The starting design is a 114-residue nanobody modelled against a Uma2 family endonuclease from Chloroflexota, where it sits across a helix and the neighbouring strands.

Target sequence: MAEITWDLLIAADEAGIKLEIVNGLTTWETFPAARHQKAVYRIQQTIHRIEQSIKPGTNDSSCGCYHYADIYIRFPDGSFKRPDISVYCQDLEDSDEATSEIPEAVIEVVSKGYEAKDAEPSRLFYLSQGVKDVIVYDPVTQAVSHTRRSGTKRLVSPVTILLECGCQAIV

Starting binder sequence: QVQLQESGGGLVQAGGSLRLSCAASGSVSSFSSVGWYRQAPGKQREFVAISIGIFEIYAGSVKGRFTISRDNAKNTVYLQMNSLEPEDTAVYYCNVEYLLQAYWGQGTQVTVSA

Co-folded model of the target and the binder:
Amino acid sequence: MAEITWDLLIAADEAGIKLEIVNGLTTWETFPAARHQKAVYRIQQTIHRIEQSIKPGTNDSSCGCYHYADIYIRFPDGSFKRPDISVYCQDLEDSDEATSEIPEAVIEVVSKGYEAKDAEPSRLFYLSQGVKDVIVYDPVTQAVSHTRRSGTKRLVSPVTILLECGCQAIV
Amino acid sequence: QVQLQESGGGLVQAGGSLRLSCAASGSVSSFSSVGWYRQAPGKQREFVAISIGIFEIYAGSVKGRFTISRDNAKNTVYLQMNSLEPEDTAVYYCNVEYLLQAYWGQGTQVTVSA
């Protein structure tokens, strides 16, 4: 099943289609535009560890704040997502396959024709799979949503977002 | 609830053609995706062709030989299979996605003799 699904995702990518599978259902996007890619690049350059030496003797939770653009993630329920930016505390091992490591945070940048109103199912999905922070940025409207289990905050770019894992990003 | 019924399978010699049909009880224009999968004896099910949005995606082994299409007026999904090879022998399954659910047909046997 997973191998068959991965072959489909590769075939879609070769056709220029970003295909995601959630609960056995497919969604798709086409090529990103320059506006989208500029936003992804800009945000990634801002991702780093915030101060972690506030309490001596309790700094063993050091997050490396590794981040990757546009990689496939296989979730425990068998779903595959390909977020624009994923943030991890440990560096991922090199692989030609989707990672099964669950990111600490996901940052999605809205593409033309795929507006923020269609992002709600993805936010809930990510939280259900253990992602702690889900951020959605619309580079046309400058709207930012920051969703945690406690709820969603509506913000306006540029804004500094503090992630639960100890990293920050300027969205 | 969507009911799917495949037809058009059978025995054909290598190099031949078949057209599979999948009749749906619901409106085909309302499906977010339609597709064909196949399973050969002793193998895992594999994707063959999927139509989603304005795109058609094909497995490498069938690209250029198979064509997926749909006829909204007849609520039917088709798979045109040309230049058939013995390796195409399998049970072919129709698949659709509608209202956040996936539906499958019972399958139709295609056998390609050398």

Residues are numbered sequentially along each chain, not by an antibody scheme. The binder's framework residues Gln44 and Phe47, with Ile50 and Ile57 of CDR2, cover the target's helical Ile4, Asp7, Leu8, Ala11 and Ala12. CDR2 also reaches the target's Ile17, Trp28 and Thr30. In CDR3, Glu97 and Leu100 meet the target strand carrying Leu25 and Thr26. Every structure and binding outcome here comes from computation rather than experiment.

## Ser33Thr

Is the Ser33Thr variant predicted to bind better than the starting design, worse, or the same?

Better. In CDR1, Ser33 only grazes the target's Thr26, whereas Thr33 hydrogen-bonds to it. The added methyl group may hold the hydroxyl in a suitable orientation. This variant becomes the running best.

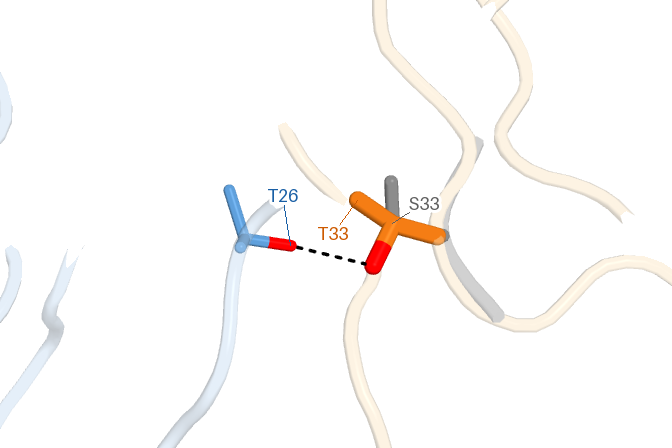
Ser33Thr beside target Thr26, with the old side chain in gray, the new one in orange and the target in blue. Throughout, dashed lines are the polar contacts of just the one model drawn; the text goes by what most predictions agree on, which may be fewer bonds.

## Ile57Val

Does Ile57Val compromise predicted binding?

No, modelled binding is about the same. The shorter CDR2 side chain still rests on the target's Ala11 and Ala12 but no longer reaches Ile17, while binder Leu100 gains packing against target Leu25. The lost contact may be dispensable, or offset by that gain. The substitution is not kept.

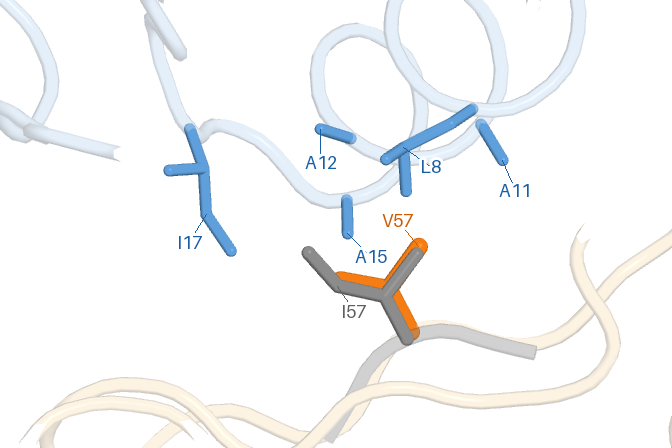
Ile57Val with target Leu8, Ala11, Ala12, Ala15 and Ile17.

## Ile50Val + Ile57Leu

Is it true that Ile50Val + Ile57Leu is predicted to bind more poorly than the running best?

No, it is expected to bind more strongly. In the running best, Ile50 makes little contact with the target's Leu8, but Val50 sits against it. Leu57 keeps target Ala11 and Ala12 and trades Ile17 for Leu8. The two CDR2 side chains seem to fit the hydrophobic helix face better, though neither can be credited alone. Both are carried forward.

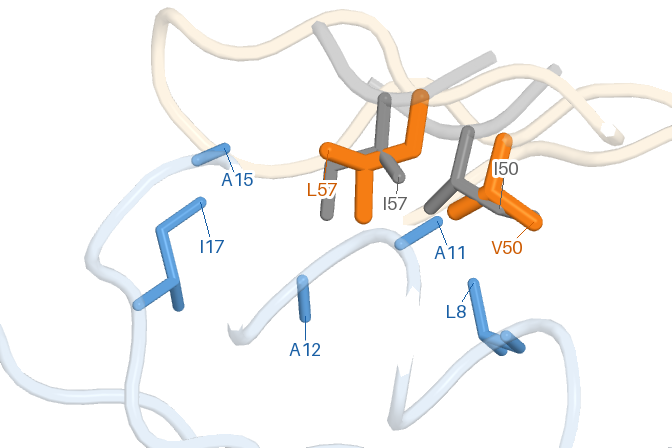
Ile50Val + Ile57Leu with target Leu8, Ala11, Ala12, Ala15 and Ile17.

## Leu100Trp

Does the model class Leu100Trp as affinity-enhancing, affinity-reducing or neutral?

Affinity-reducing, by prediction. This CDR3 position only brushes the target's Leu25, whether it holds leucine or tryptophan. The large ring adds no packing, and the contacts do not explain the decline. Leu100 stays.

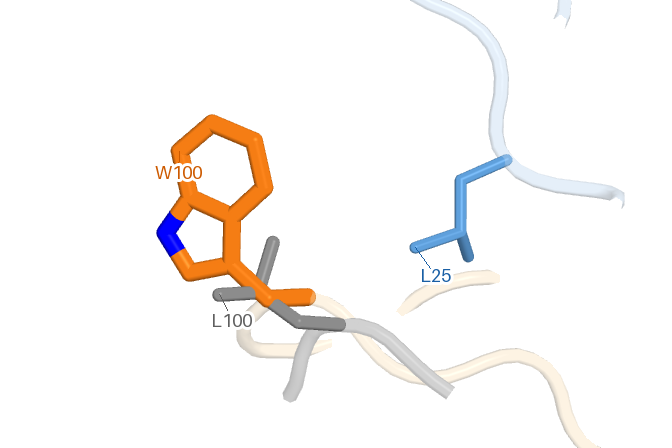
Leu100Trp beside target Leu25.

## Thr33Tyr + Tyr58Leu

Is the nanobody expected to be a worse binder after Thr33Tyr + Tyr58Leu?

Yes, it is predicted to bind far worse. Tyr33 lies against the target's Thr26 but lacks the hydrogen bond that threonine makes. Position 58, in CDR2, has only glancing contact with target Ala11 before and after. The missing bond is a plausible cause, although this pair cannot separate the two substitutions. Neither is kept.

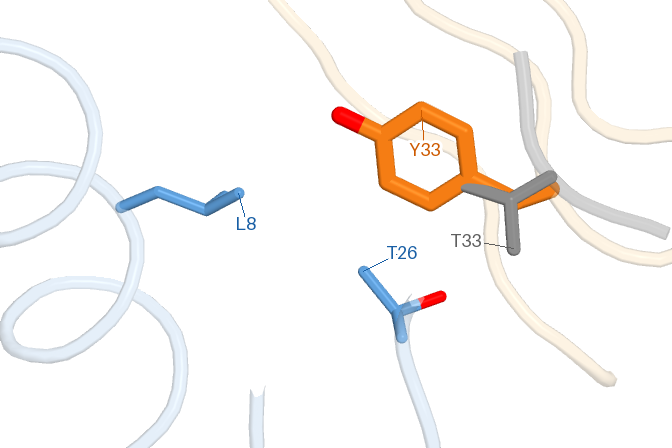
Thr33Tyr with target Leu8 and Thr26.

## Glu97Leu + Leu100Ile

Is computed binding lower or higher after Glu97Leu + Leu100Ile?

Computed binding is much lower. In the running best, Glu97 lies along the target's Leu25 and Thr26 and hydrogen-bonds to both the backbone and side chain of Thr26, while Leu100 skims Leu25. The variant cannot be placed reliably on the target, so its contacts are unknown. Leucine cannot make glutamate's hydrogen bonds, which makes position 97 the likelier cause. Both substitutions are dropped.

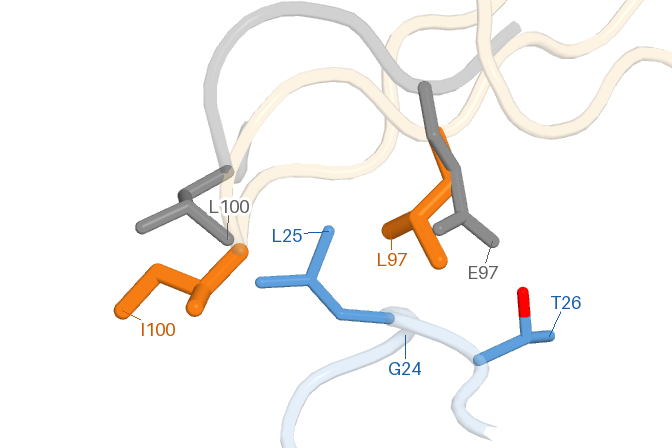
Glu97Leu + Leu100Ile, laid onto the earlier design's pose, with target Gly24, Leu25 and Thr26.

## Glu97Trp

Is Glu97Trp better, worse or the same as the running best in predicted binding?

Far worse, according to the model, which finds no dependable arrangement for the complex. A bulky indole cannot accept hydrogen bonds as a carboxylate does, so the link to the target's Thr26 is probably lost. Glu97 stays.

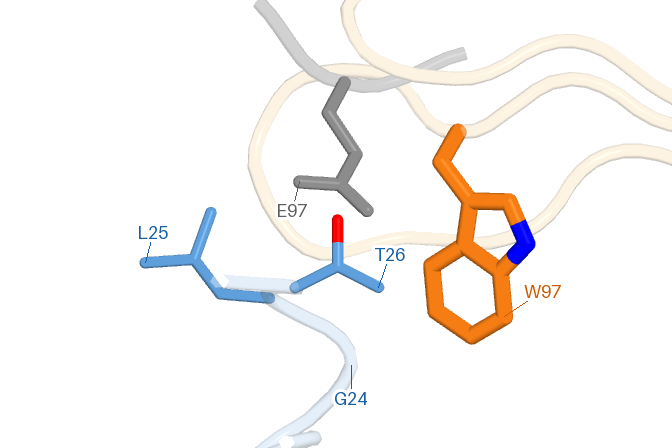
Glu97Trp with target Gly24, Leu25 and Thr26.

## Phe55Trp

Does Phe55Trp compromise binding in the model?

Yes, predicted binding is severely compromised. Phe55, in CDR2, contacts the target's Ile17 and Trp28. Trp55 retains only Ile17, and the binder shifts on the target. The larger ring may be too bulky to fit without displacing the rest of the interface. It is not kept.

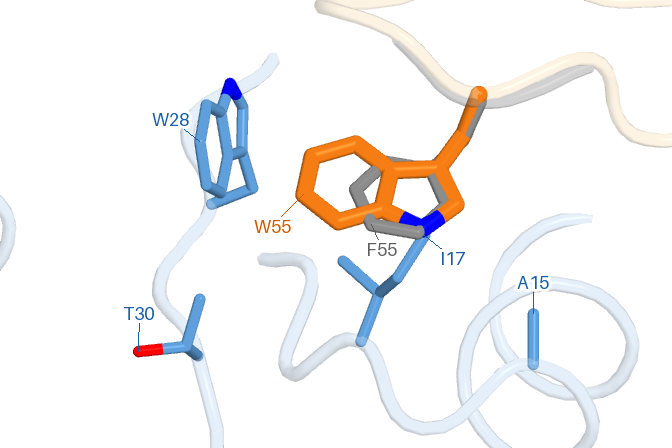
Phe55Trp with target Ala15, Ile17, Trp28 and Thr30.

## Val50Ile + Glu56Asn

Is it true that Val50Ile + Glu56Asn is predicted to bind more poorly than the running best?

Yes, modelled binding is poorer. Both valine and isoleucine at position 50 contact the target's Leu8, and position 56, also in CDR2, has no consistent partner in either form. The contacts leave the result unexplained, and the running best is unchanged.

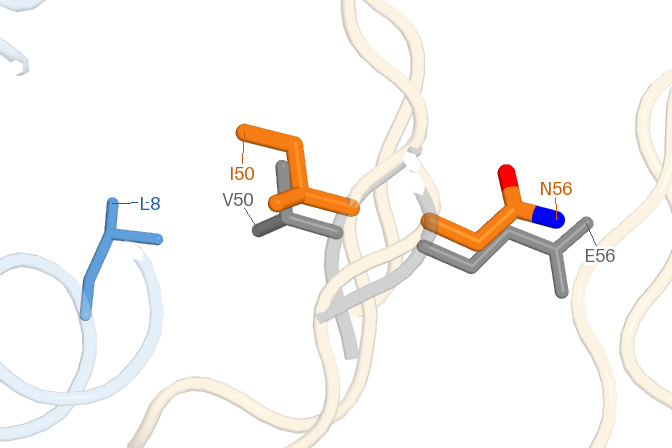
Val50Ile + Glu56Asn with target Leu8.

## Glu97Asn

Is Glu97Asn predicted to be affinity-enhancing, affinity-reducing or neutral?

Strongly affinity-reducing in the model, which gives no trustworthy placement of the binder. Asparagine is polar, but it is shorter than glutamate and uncharged. Polarity alone therefore seems insufficient to preserve the hydrogen bonds to target Thr26. Glu97 is retained.

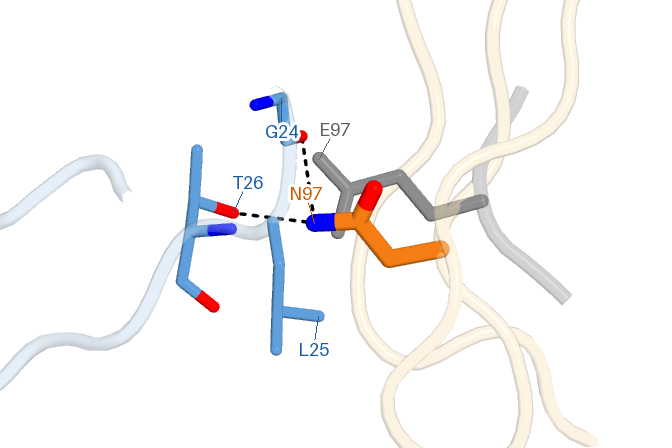
Glu97Asn with target Gly24, Leu25 and Thr26.

## Ile52Leu + Leu100Val

Is the nanobody expected to be a worse binder after Ile52Leu + Leu100Val?

No, it is predicted to bind better. In CDR2, Ile52 contacts the target's Trp28, while Leu52 reaches both Trp28 and Ile17, and binder Ile54 now settles against Trp28 too. Val100, like the leucine before it, hardly meets target Leu25. Leucine's different branching may suit the hydrophobic patch at position 52, but its effect is not isolated. Both substitutions join the running best.

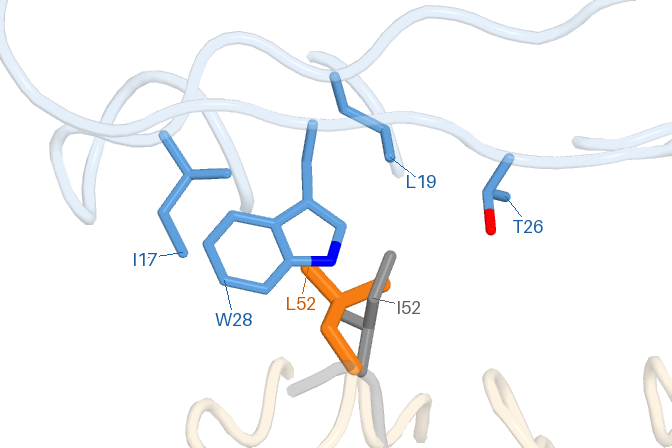
Ile52Leu with target Ile17, Leu19, Thr26 and Trp28.

## Leu52Glu

Is predicted binding lower or higher after Leu52Glu?

It is predicted to be far lower, and the geometry of the complex becomes uncertain. Leu52 lies against the target's Ile17 and Trp28, and burying a charge among those nonpolar side chains would probably be costly. Leu52 stays.

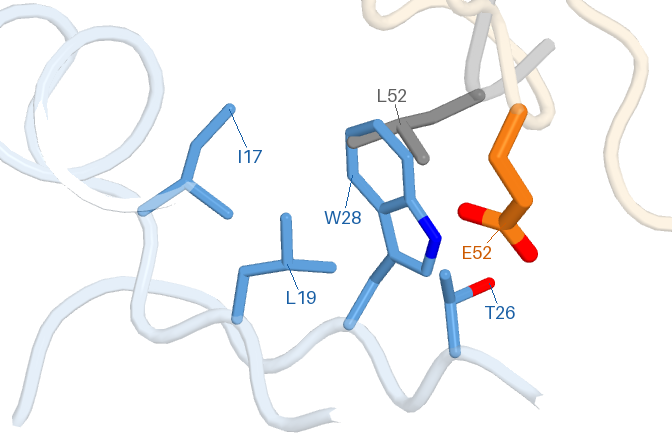
Leu52Glu with target Ile17, Leu19, Thr26 and Trp28.

## Val50Thr + Glu97Asp

Is Val50Thr + Glu97Asp expected to bind better than the running best, worse, or the same?

Far worse by prediction, with no reliable model of the complex. Threonine brings a hydroxyl to where Val50 meets the target's hydrophobic Leu8. Aspartate keeps the charge of Glu97 but is one carbon shorter and may not reach target Thr26. Either or both could be responsible, and neither is kept.

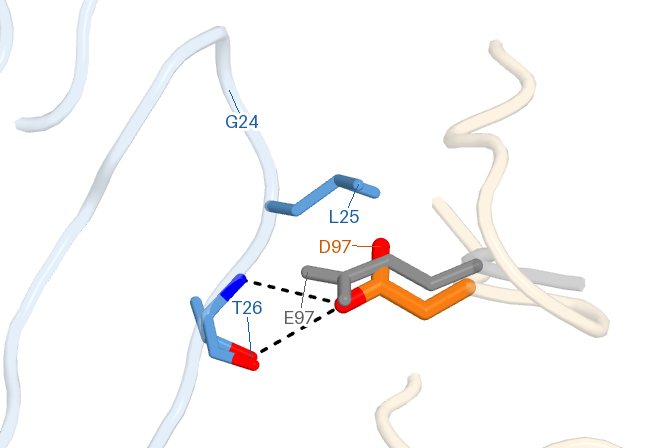
Glu97Asp with target Gly24, Leu25 and Thr26.

## Phe55Val

Does Phe55Val compromise predicted binding?

It doesn't; it strengthens it in the model. In the running best, Phe55 contacts the target's Ile17, Trp28 and Thr30. Val55 merely grazes Ala15 and Ile17, and binder Leu52 loses its packing against Ile17. These losses do not explain the gain, but since tryptophan fares so poorly here, a smaller side chain may relieve crowding. Val55 is carried forward.

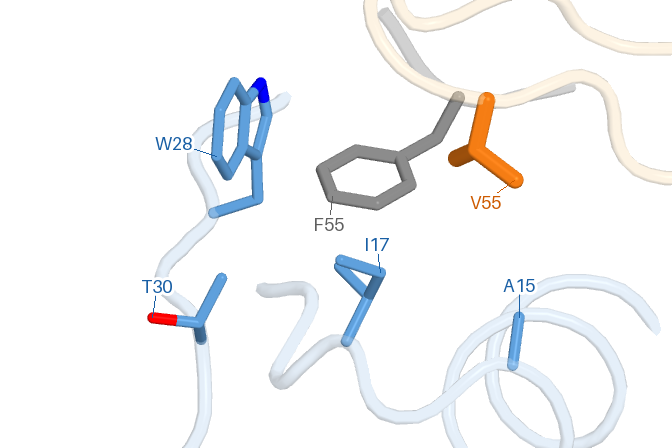
Phe55Val with target Ala15, Ile17, Trp28 and Thr30.

## Glu97Ile

Does the model class Glu97Ile as affinity-enhancing, affinity-reducing or neutral?

It sharply reduces predicted affinity. Ile97 still lies against the target's Leu25 and Thr26, and binder Val55 gains packing with target Ile17, but the hydrogen bonds to Thr26 are gone. This suggests that those bonds are glutamate's main contribution. Glu97 stays.

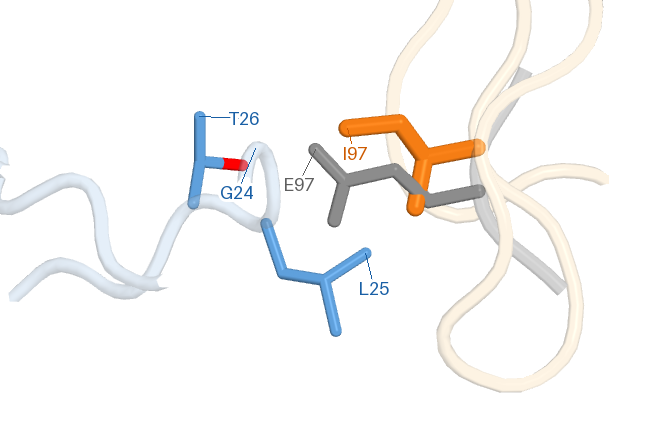
Glu97Ile with target Gly24, Leu25 and Thr26.

## Thr33Tyr

Is it true that Thr33Tyr alone is predicted to bind more poorly than the running best?

Yes, computed binding is far poorer. Tyr33 presses against the target's Leu8 and Thr26 without the hydrogen bond to Thr26. Binder Leu57 loses contact with Leu8, while Val55 gains packing with target Ile17. The ring probably costs a polar link and crowds the helix. It is harmful even without Tyr58Leu, and is not kept.

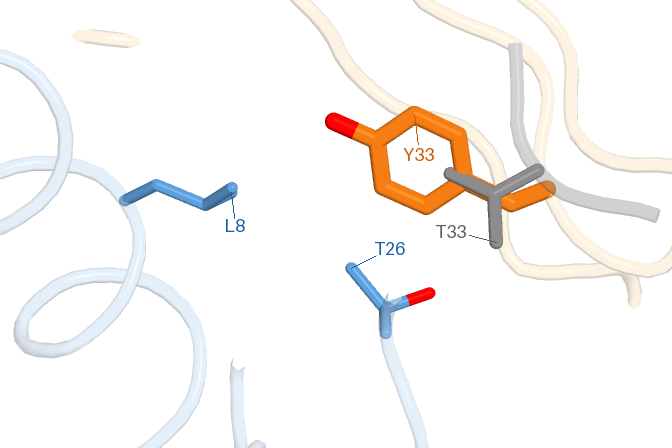
Thr33Tyr with target Leu8 and Thr26.

## The best design and what the target wants

The best design overall carries Ser33Thr + Ile50Val + Ile52Leu + Phe55Val + Ile57Leu + Leu100Val. It is predicted to bind far better than the starting design, with a confidently modelled interface.

Final sequence: QVQLQESGGGLVQAGGSLRLSCAASGSVSSFSTVGWYRQAPGKQREFVAVSLGIVELYAGSVKGRFTISRDNAKNTVYLQMNSLEPEDTAVYYCNVEYLVQAYWGQGTQVTVSA

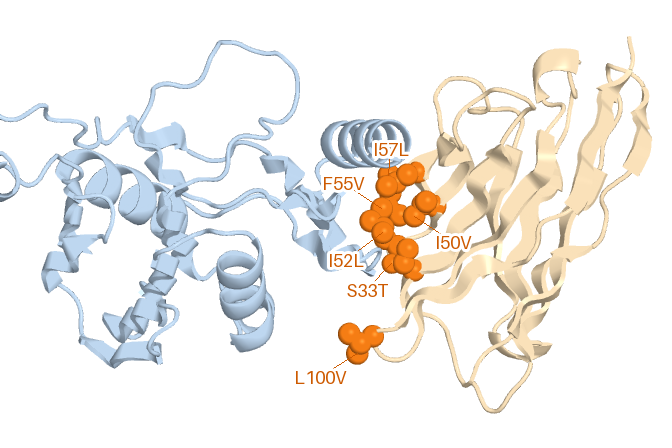
The final complex, with the target in pale blue, the binder in pale orange and the side chains that differ from the start as orange spheres.

The predictions favor a precise polar anchor on the target's Thr26, with hydrogen bonds from glutamate at binder position 97 and threonine at 33. Around it they favor hydrophobic packing. The binder's Val50 and Leu57 share target Leu8, and Leu57 also covers Ala11 and Ala12. In the framework, Phe47 lies on target Asp7, Leu8 and Ala11, while Tyr37 and Arg45 meet target Ile4. On the strands, binder Leu52 contacts Leu19 and Trp28, with Ile54 joining it on Trp28. At binder position 55, a small valine does better than either aromatic residue tried.

The predictions argue against replacing Glu97, putting a negative charge at position 52, or placing tyrosine at 33 or tryptophan at 55 or 100. On this surface they favor modest aliphatic side chains and well-placed hydrogen bonds over added bulk.